# Fitting a nanobody to a helical face of a DUF3253 protein

How does a binder grip a helix whose exposed middle is largely glycine and alanine, with charged residues on either side? That was the problem posed by this site on a DUF3253 domain-containing protein from Paracoccus. All structures and binding effects described here were computed, and none was measured.

Target sequence: MPALLEDPARCRHAQPSRHLRALRRGPGVNDDDLRGAILARVAGLRAGTSLCPSQVARDLAEDWRPLMTPLRRVALEMAGQGRIAVTQKGRPAGPDPRGPIRLGRV

Starting nanobody: QVQLQESGGGLVQPGGSLRLSCIASGRTSSLNIMGWFRQVPGKERTFVSGISLKRDFIYYVNSVKGRFTISRDRAKNTVYLQMNSLKPEDTAVYYCAAIDISTGETYWGQGTQVTVSS

In silico complex, binder last:
């Protein structure tokens, strides 16, 4: 069995408080909302730093996990257009990466 | 192009409130998002909250949810950040930002100091 190491690109986040009423999602989240959220988070980063896509999803909704798949798709599209950087384990991701990704600025 | 003017920072005790304002001028029709970042000396600017100008979709980081409220006045091209229940860790320079999603360009204001101290 290969040693299962914690993936350094994998993100860990505290769960939302169970005491608070979960914020309801507003009208459906579309691709432009996802692009905006990605750009907002990336805009403050220094070159060479990165953040987890789940951090962007949490900015958008209390029930954020369903956003992870479309967010990943949009992030990869934006990376292909040269608008953001997408990395894995500190290296530029390929066009169709498997496993966790990180978002950065170009 | 786009100019951003912030106001409303200051010194406040823990538990207090402040309201930041940001007026956008210039070529504002291409902007998609306005929002707030904050920066502690020696650290990166970190995202706080944003609002989609076309959809009024609102974004918050976890650390400010329930305490900060972003809003806007379309007629005045102004975005507000109401900051309640302020904590010492909210102390930072707060920057207004505006983002053109199609180009990825970000415009920044000059910053306004918020200090939360006893």
């Amino acid at each position: 069995m290969p040693a299962l190491l914690e993936d350094p690109a994998r993100c860990r986040h505290a769960q939302p408080s169970r005491h608070l009423r979960a914020l309801r999602r507003g009208p459906g989240v579309n691709d432009d909302d996802l692009r905006g959220a990605i750009l907002a988070r990336v805009a403050g980063l220094r070159a060479g730093t990165s953040l987890c896509p789940s951090q962007v999803a949490r900015d958008l909704a209390e029930d954020w996990r369903p956003l992870m798949t479309p967010l990943r798709r949009v992030a990869l599209e934006m990376a292909g257009q040269g608008r953001i950087a997408v990395t894995q384990k500190g290296r530029p991701a390929g066009p169709d990466p498997r496993g966790p990704i990180r978002l950065g600025r170009v | 192009q786009v100019q951003l003017q912030e106001s409303g920072g200051g010194l406040v005790q823990p538990g207090g409130s402040l309201r930041l304002s940001c007026i956008a001028s210039g070529r504002t029709s291409s902007l998609n998002i306005m929002g707030w970042f904050r920066q502690v000396p020696g650290k990166e600017r970190t995202f706080v909250s944003g609002i989609s100008l076309k959809r009024d979709f609102i974004y918050y980081v976890n650390s400010v949810k329930g305490r900060f409220t972003i809003s806007r006045d379309r007629a005045k091209n102004t975005v507000y950040l109401q900051m309640n229940s302020l904590k010492p860790e909210d102390t930072a320079v707060y920057y207004c930002a505006a983002i053109d999603i199609s180009t990825g360009e970000t415009y920044w204001g000059q910053g306004t100091q918020v200090t939360v101290s006893s």

Numbering runs sequentially along each chain, not by an antibody scheme. Substitutions always refer to the binder, and each mutant was built on and compared with the incumbent, the best design up to that point.

## The CDRs along the target helix

The first mutant combined I99→E and I101→Q in CDR3. I99 had rested on target L39 and A40, while I101 lay against target R35, G36 and L39 and made a backbone hydrogen bond to R83. The pair was predicted to bind far worse. No reliable pose emerged, possibly because the surface around target L39 could not accommodate both polar side chains.

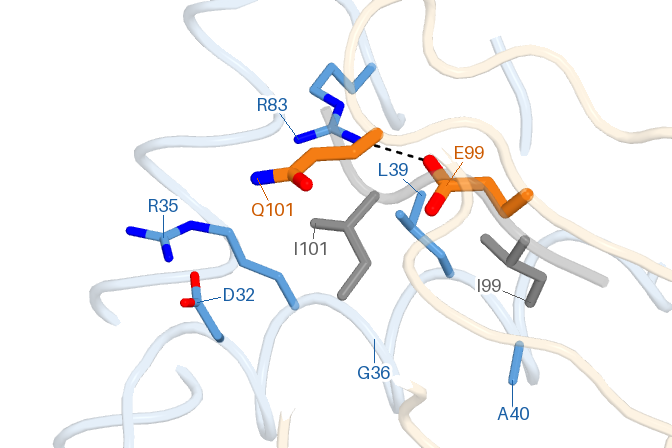
I99→E and I101→Q near target R35, L39 and A40, with old side chains gray, new ones orange and target residues blue. Throughout, dashed lines are the polar contacts of just the one model drawn; the text goes by what most predictions agree on, which may be fewer bonds.

R55→A came with I99→V. In CDR2, R55 had touched target N30, hydrogen-bonded to the G28 backbone and formed a salt bridge with D33; I99 covered target L39 and A40. This mutant came out far behind in the prediction. It could not be placed confidently, and either the lost polar bonds or the smaller CDR3 side chain could have been responsible.

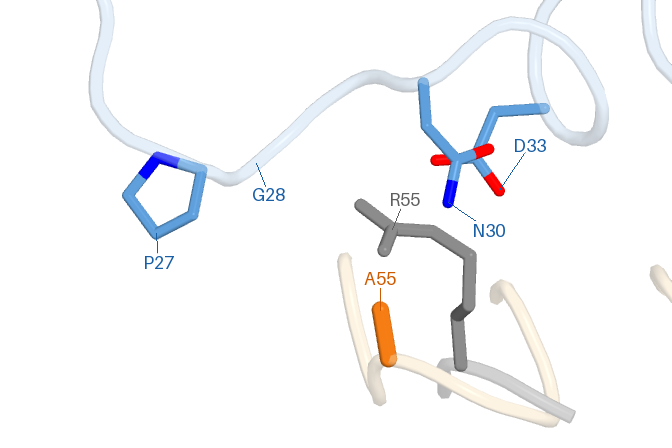
R55→A beside target G28, N30 and D33.

S52→M and G104→A changed a CDR2 serine with no steady contact and a CDR3 glycine that grazed target L39. Predicted binding improved, making this the incumbent. M52 lay along target D33, G36 and A37, and A104 met target L39 and R83. Both plausibly filled empty space, though their contributions were not separated.

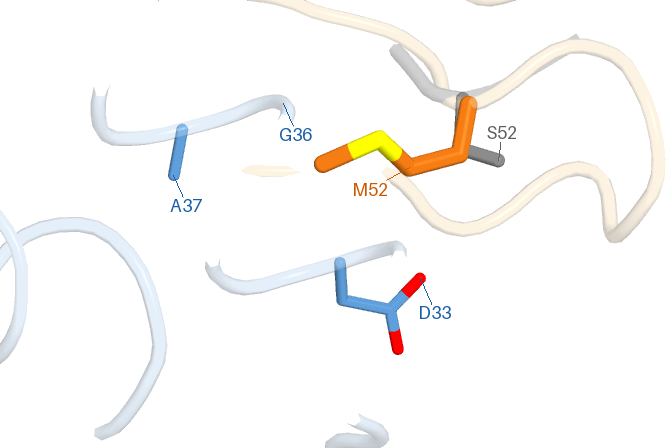
S52→M with target D33, G36 and A37.

I33→T in CDR1 and I101→D replaced isoleucines that both touched target G36, with I101 also reaching R35 and L39. The prediction was essentially unchanged, and the incumbent stayed. T33 only brushed target G36, while D101 kept target L39 and the backbone bond to R83. The thinner packing did not explain the tie.

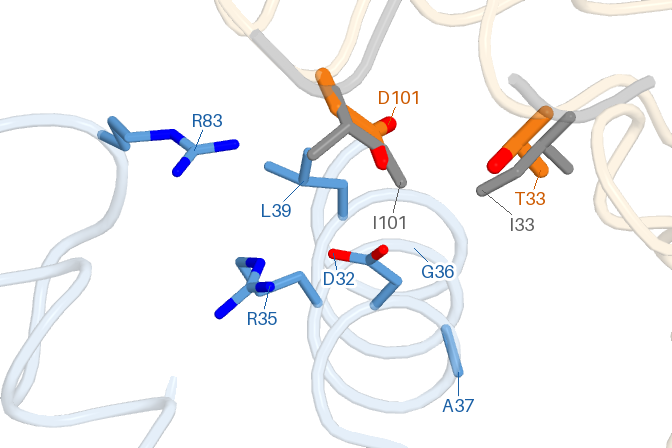
I33→T and I101→D around target R35, G36 and L39.

R55→K and I99→V altered the partner of target G28 and D33 and the cover over target L39 and A40. This mutant drew level in the prediction and was not kept. K55 preserved the hydrogen bond and salt bridge, and V99 retained both contacts. That suggested A55, more than V99, had caused the earlier large loss.

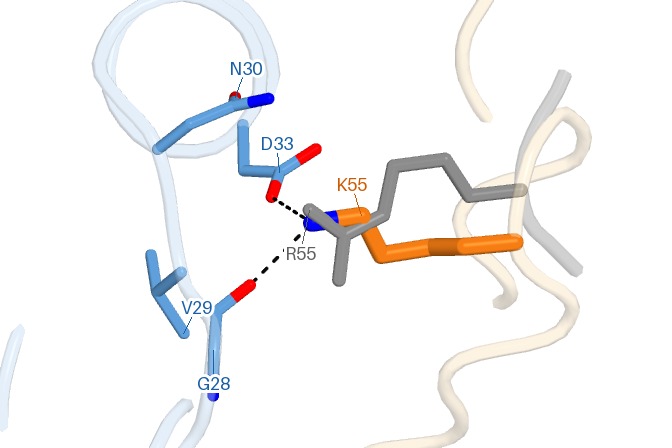
R55→K facing target G28 and D33.

I33→L, on its own, reshaped the side chain over target G36. It came out ahead in the prediction and was carried forward. L33 touched the same glycine, and the backbone of binder G42 gained a hydrogen bond to target R46. Leucine may have let the nanobody settle a little differently against the helix.

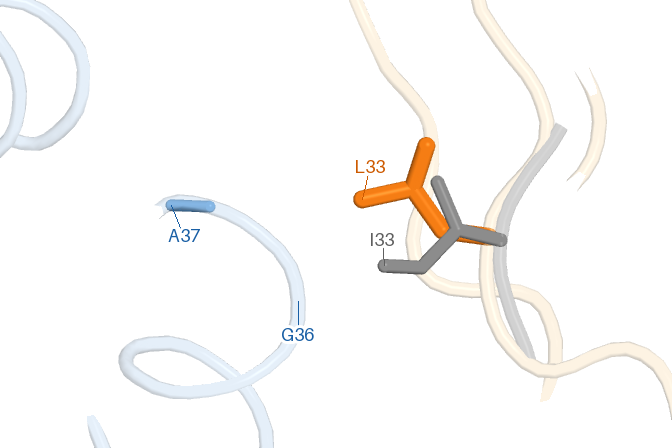
I33→L next to target G36 and A37.

## CDR3 and CDR2 around target L39, R83 and L60

I99→V and I101→T trimmed the two isoleucines spanning target R35, G36, L39 and A40. Together they were expected to hurt. V99 lost target A40, and T101 lost target G36 and the bond to R83. Since each position had tolerated a smaller residue in other mutants, shrinking both at once may have been the problem.

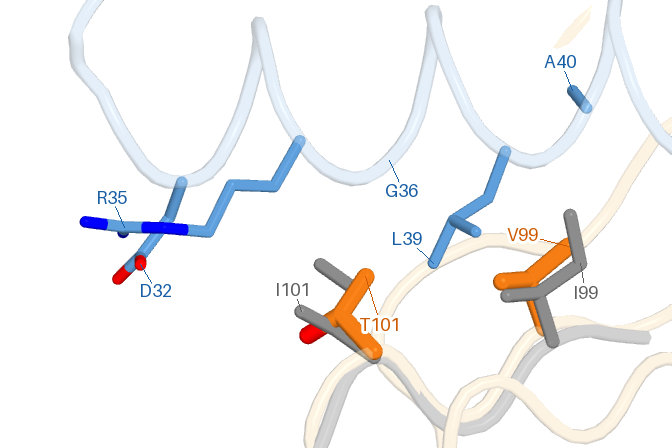
I99→V and I101→T over target R35, G36, L39 and A40.

D100→N and S102→R changed an aspartate without a steady partner and a serine whose backbone bonded to target R83. The mutant was predicted to bind better and became the incumbent. N100 skimmed target L39, R102 kept the backbone bond, and binder M52 picked up target D32. A more positive loop might have suited that acidic neighbourhood, but no new salt bridge appeared.

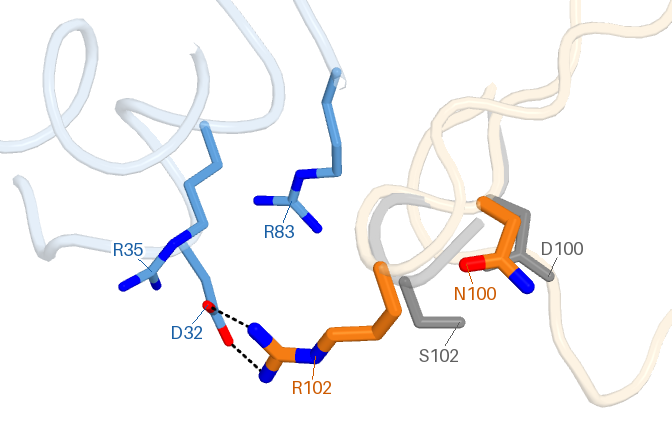
D100→N and S102→R near target D32, R35 and R83.

Y59→K was paired with I101→T. The CDR2 tyrosine had leaned on target A37, D59 and L60, and I101 now touched target D32, R35 and L39. The prediction put this mutant far behind, with no trustworthy pose. Lysine probably replaced the broad ring poorly, although T101 could have shared the blame.

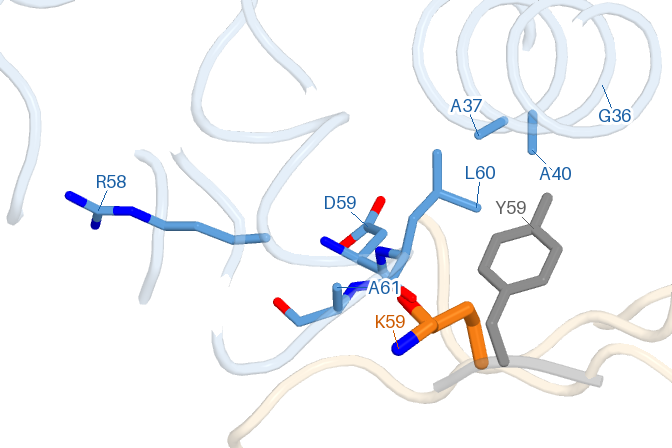
Y59→K among target A37, D59 and L60.

R102→F swapped a residue that held target R83 through its backbone. Predicted binding stayed about the same, so arginine remained. F102 made the same bond, which suggested that a positive charge was unnecessary here.

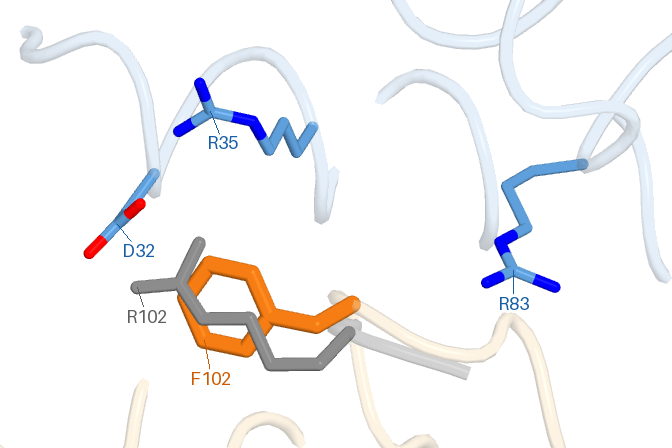
R102→F alongside target D32, R35 and R83.

## The acidic end of the helix

S29→F changed a CDR1 residue with no stable contact, while M52→S removed the methionine lying on target D32 and D33. This combination was predicted to bind worse. Neither new residue engaged the target steadily, so the lost methionine packing seemed the likelier cause.

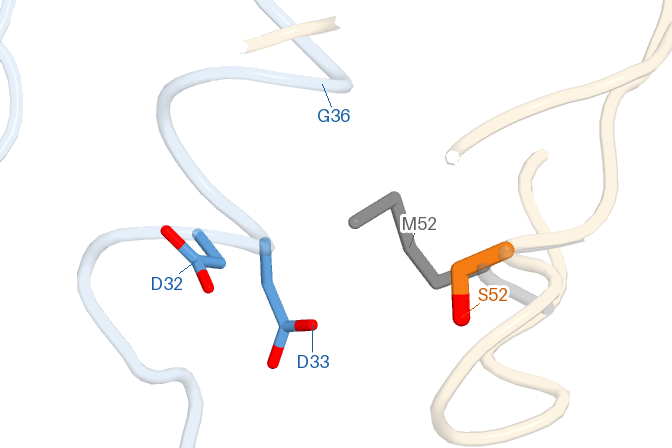
M52→S by target D32, D33 and G36.

M52→I alone put a branched side chain in place of that same contact with target D32 and D33. It was expected to hurt badly. I52 reached only target D33, and binder I101 also lost target D32. Methionine's length and flexibility apparently mattered more than hydrophobicity alone.

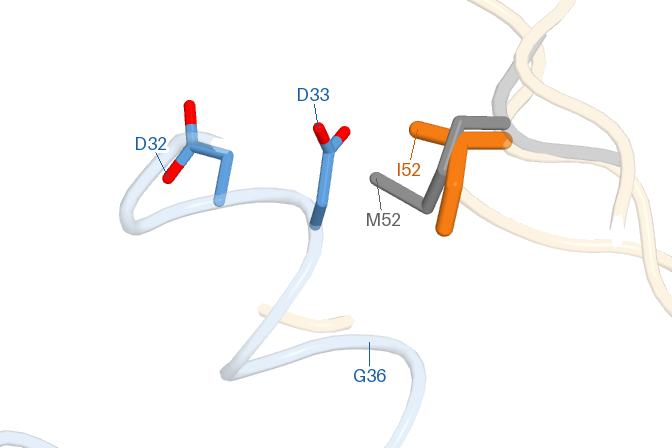
M52→I against target D32 and D33.

## The middle of the helix and its charged borders

L33→F and R102→M replaced the leucine on target G36 and the arginine whose backbone bonded to target R83. The prediction showed no real difference, and the incumbent was retained. F33 lay on target A40 instead, perhaps trading one small contact for another, while M102 kept the backbone bond.

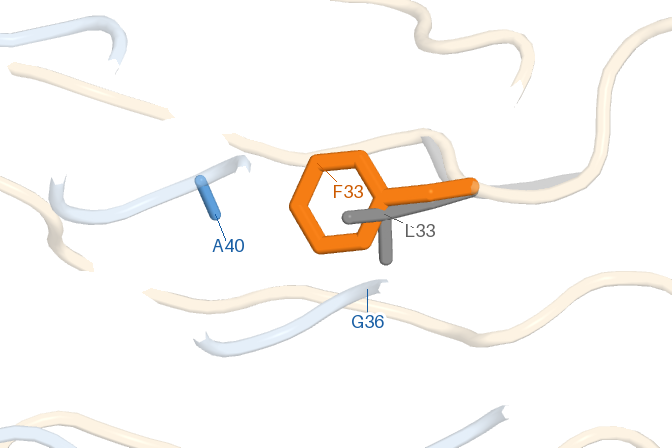
L33→F with target G36 and A40.

I99→Y placed an aromatic ring where isoleucine had met target L39 and A40. The mutant fell far behind in the prediction. Y99 kept only target L39 and the pose shifted, separating binder L33 from target G36 and binder F37 from target A40. The ring was probably too bulky for this space.

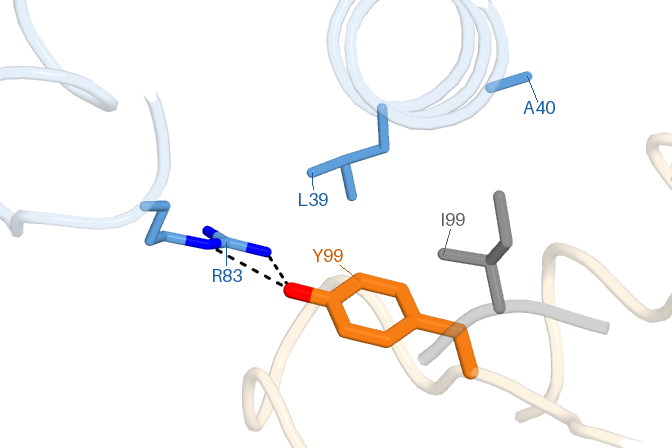
I99→Y near target L39, A40 and R83.

R55→E and R102→D reversed two charges, one at the contact with target G28 and D33, the other beside target R83. Binding was predicted to be worse. E55 lost both polar bonds and merely grazed target N30, whereas D102 kept its backbone bond. Repulsion from target D33 was a plausible cause, though it was not isolated.

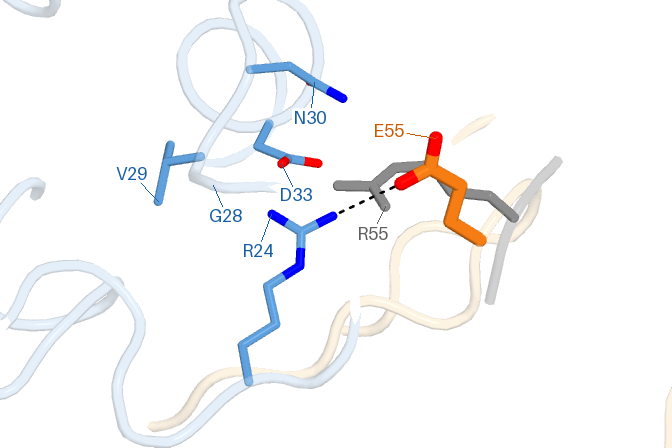
R55→E beside target G28, N30 and D33.

L33→V and M52→T shortened the side chains on target G36 and on target D32 and D33, respectively. The pair came out behind in the prediction. V33 still touched target G36, but T52 missed target D32, as serine and isoleucine had, again hinting that reach mattered.

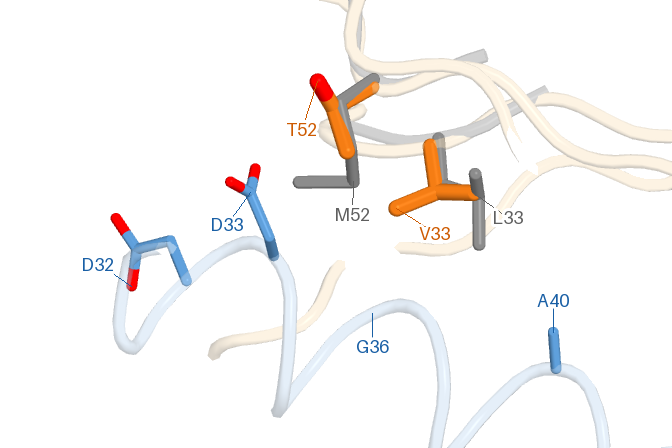
L33→V and M52→T around target D32, D33 and G36.

R102→S and A104→G restored two starting residues, where R102 had bonded to target R83 and A104 had nestled against target L39 and R83. The reversal was expected to hurt. S102 kept the backbone bond, but G104 scarcely reached either partner. The missing methyl group may explain the loss, although the shorter residue at 102 could have contributed.

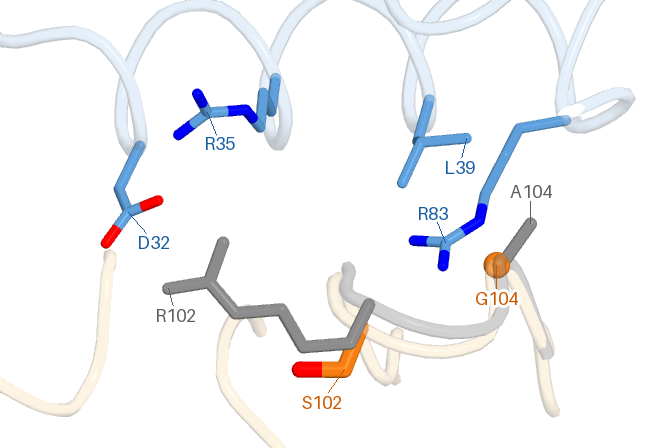
R102→S and A104→G near target L39 and R83.

## What the site asked of a binder

The best design carried I33→L, S52→M, D100→N, S102→R and G104→A. It was predicted to bind far better than the starting nanobody, with a confidently modelled interface.

Final sequence: QVQLQESGGGLVQPGGSLRLSCIASGRTSSLNLMGWFRQVPGKERTFVSGIMLKRDFIYYVNSVKGRFTISRDRAKNTVYLQMNSLKPEDTAVYYCAAINIRTAETYWGQGTQVTVSS

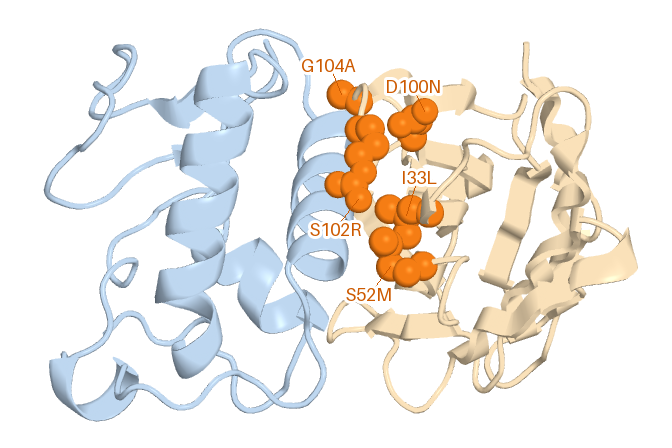
The final complex, with the target pale blue, the binder pale orange and side chains that differ from the start as orange spheres.

The predictions favored moderately sized nonpolar side chains along the helix: leucine at binder 33 over target G36 (phenylalanine was tolerated), isoleucines at 99 and 101 around target L39, and alanine at 104. At the acidic end they preferred a long, flexible methionine at 52 and arginine or lysine at 55 for target D33. Binder 102 bonded through its backbone and accepted arginine, phenylalanine or methionine.

Binder Y59 and F57 supplied aromatic cover near target L60, while framework residues F37, E44, F47 and W108 extended the interface toward target A40, A43 and R46. Of these, only Y59 was varied, and never alone.

The clearest things to avoid were tyrosine at 99 and isoleucine at 52. On the less direct evidence of paired substitutions, the predictions also disfavored short residues at 52, loss of the positive charge at 55 or the ring at 59, and making both 99 and 101 smaller or both polar.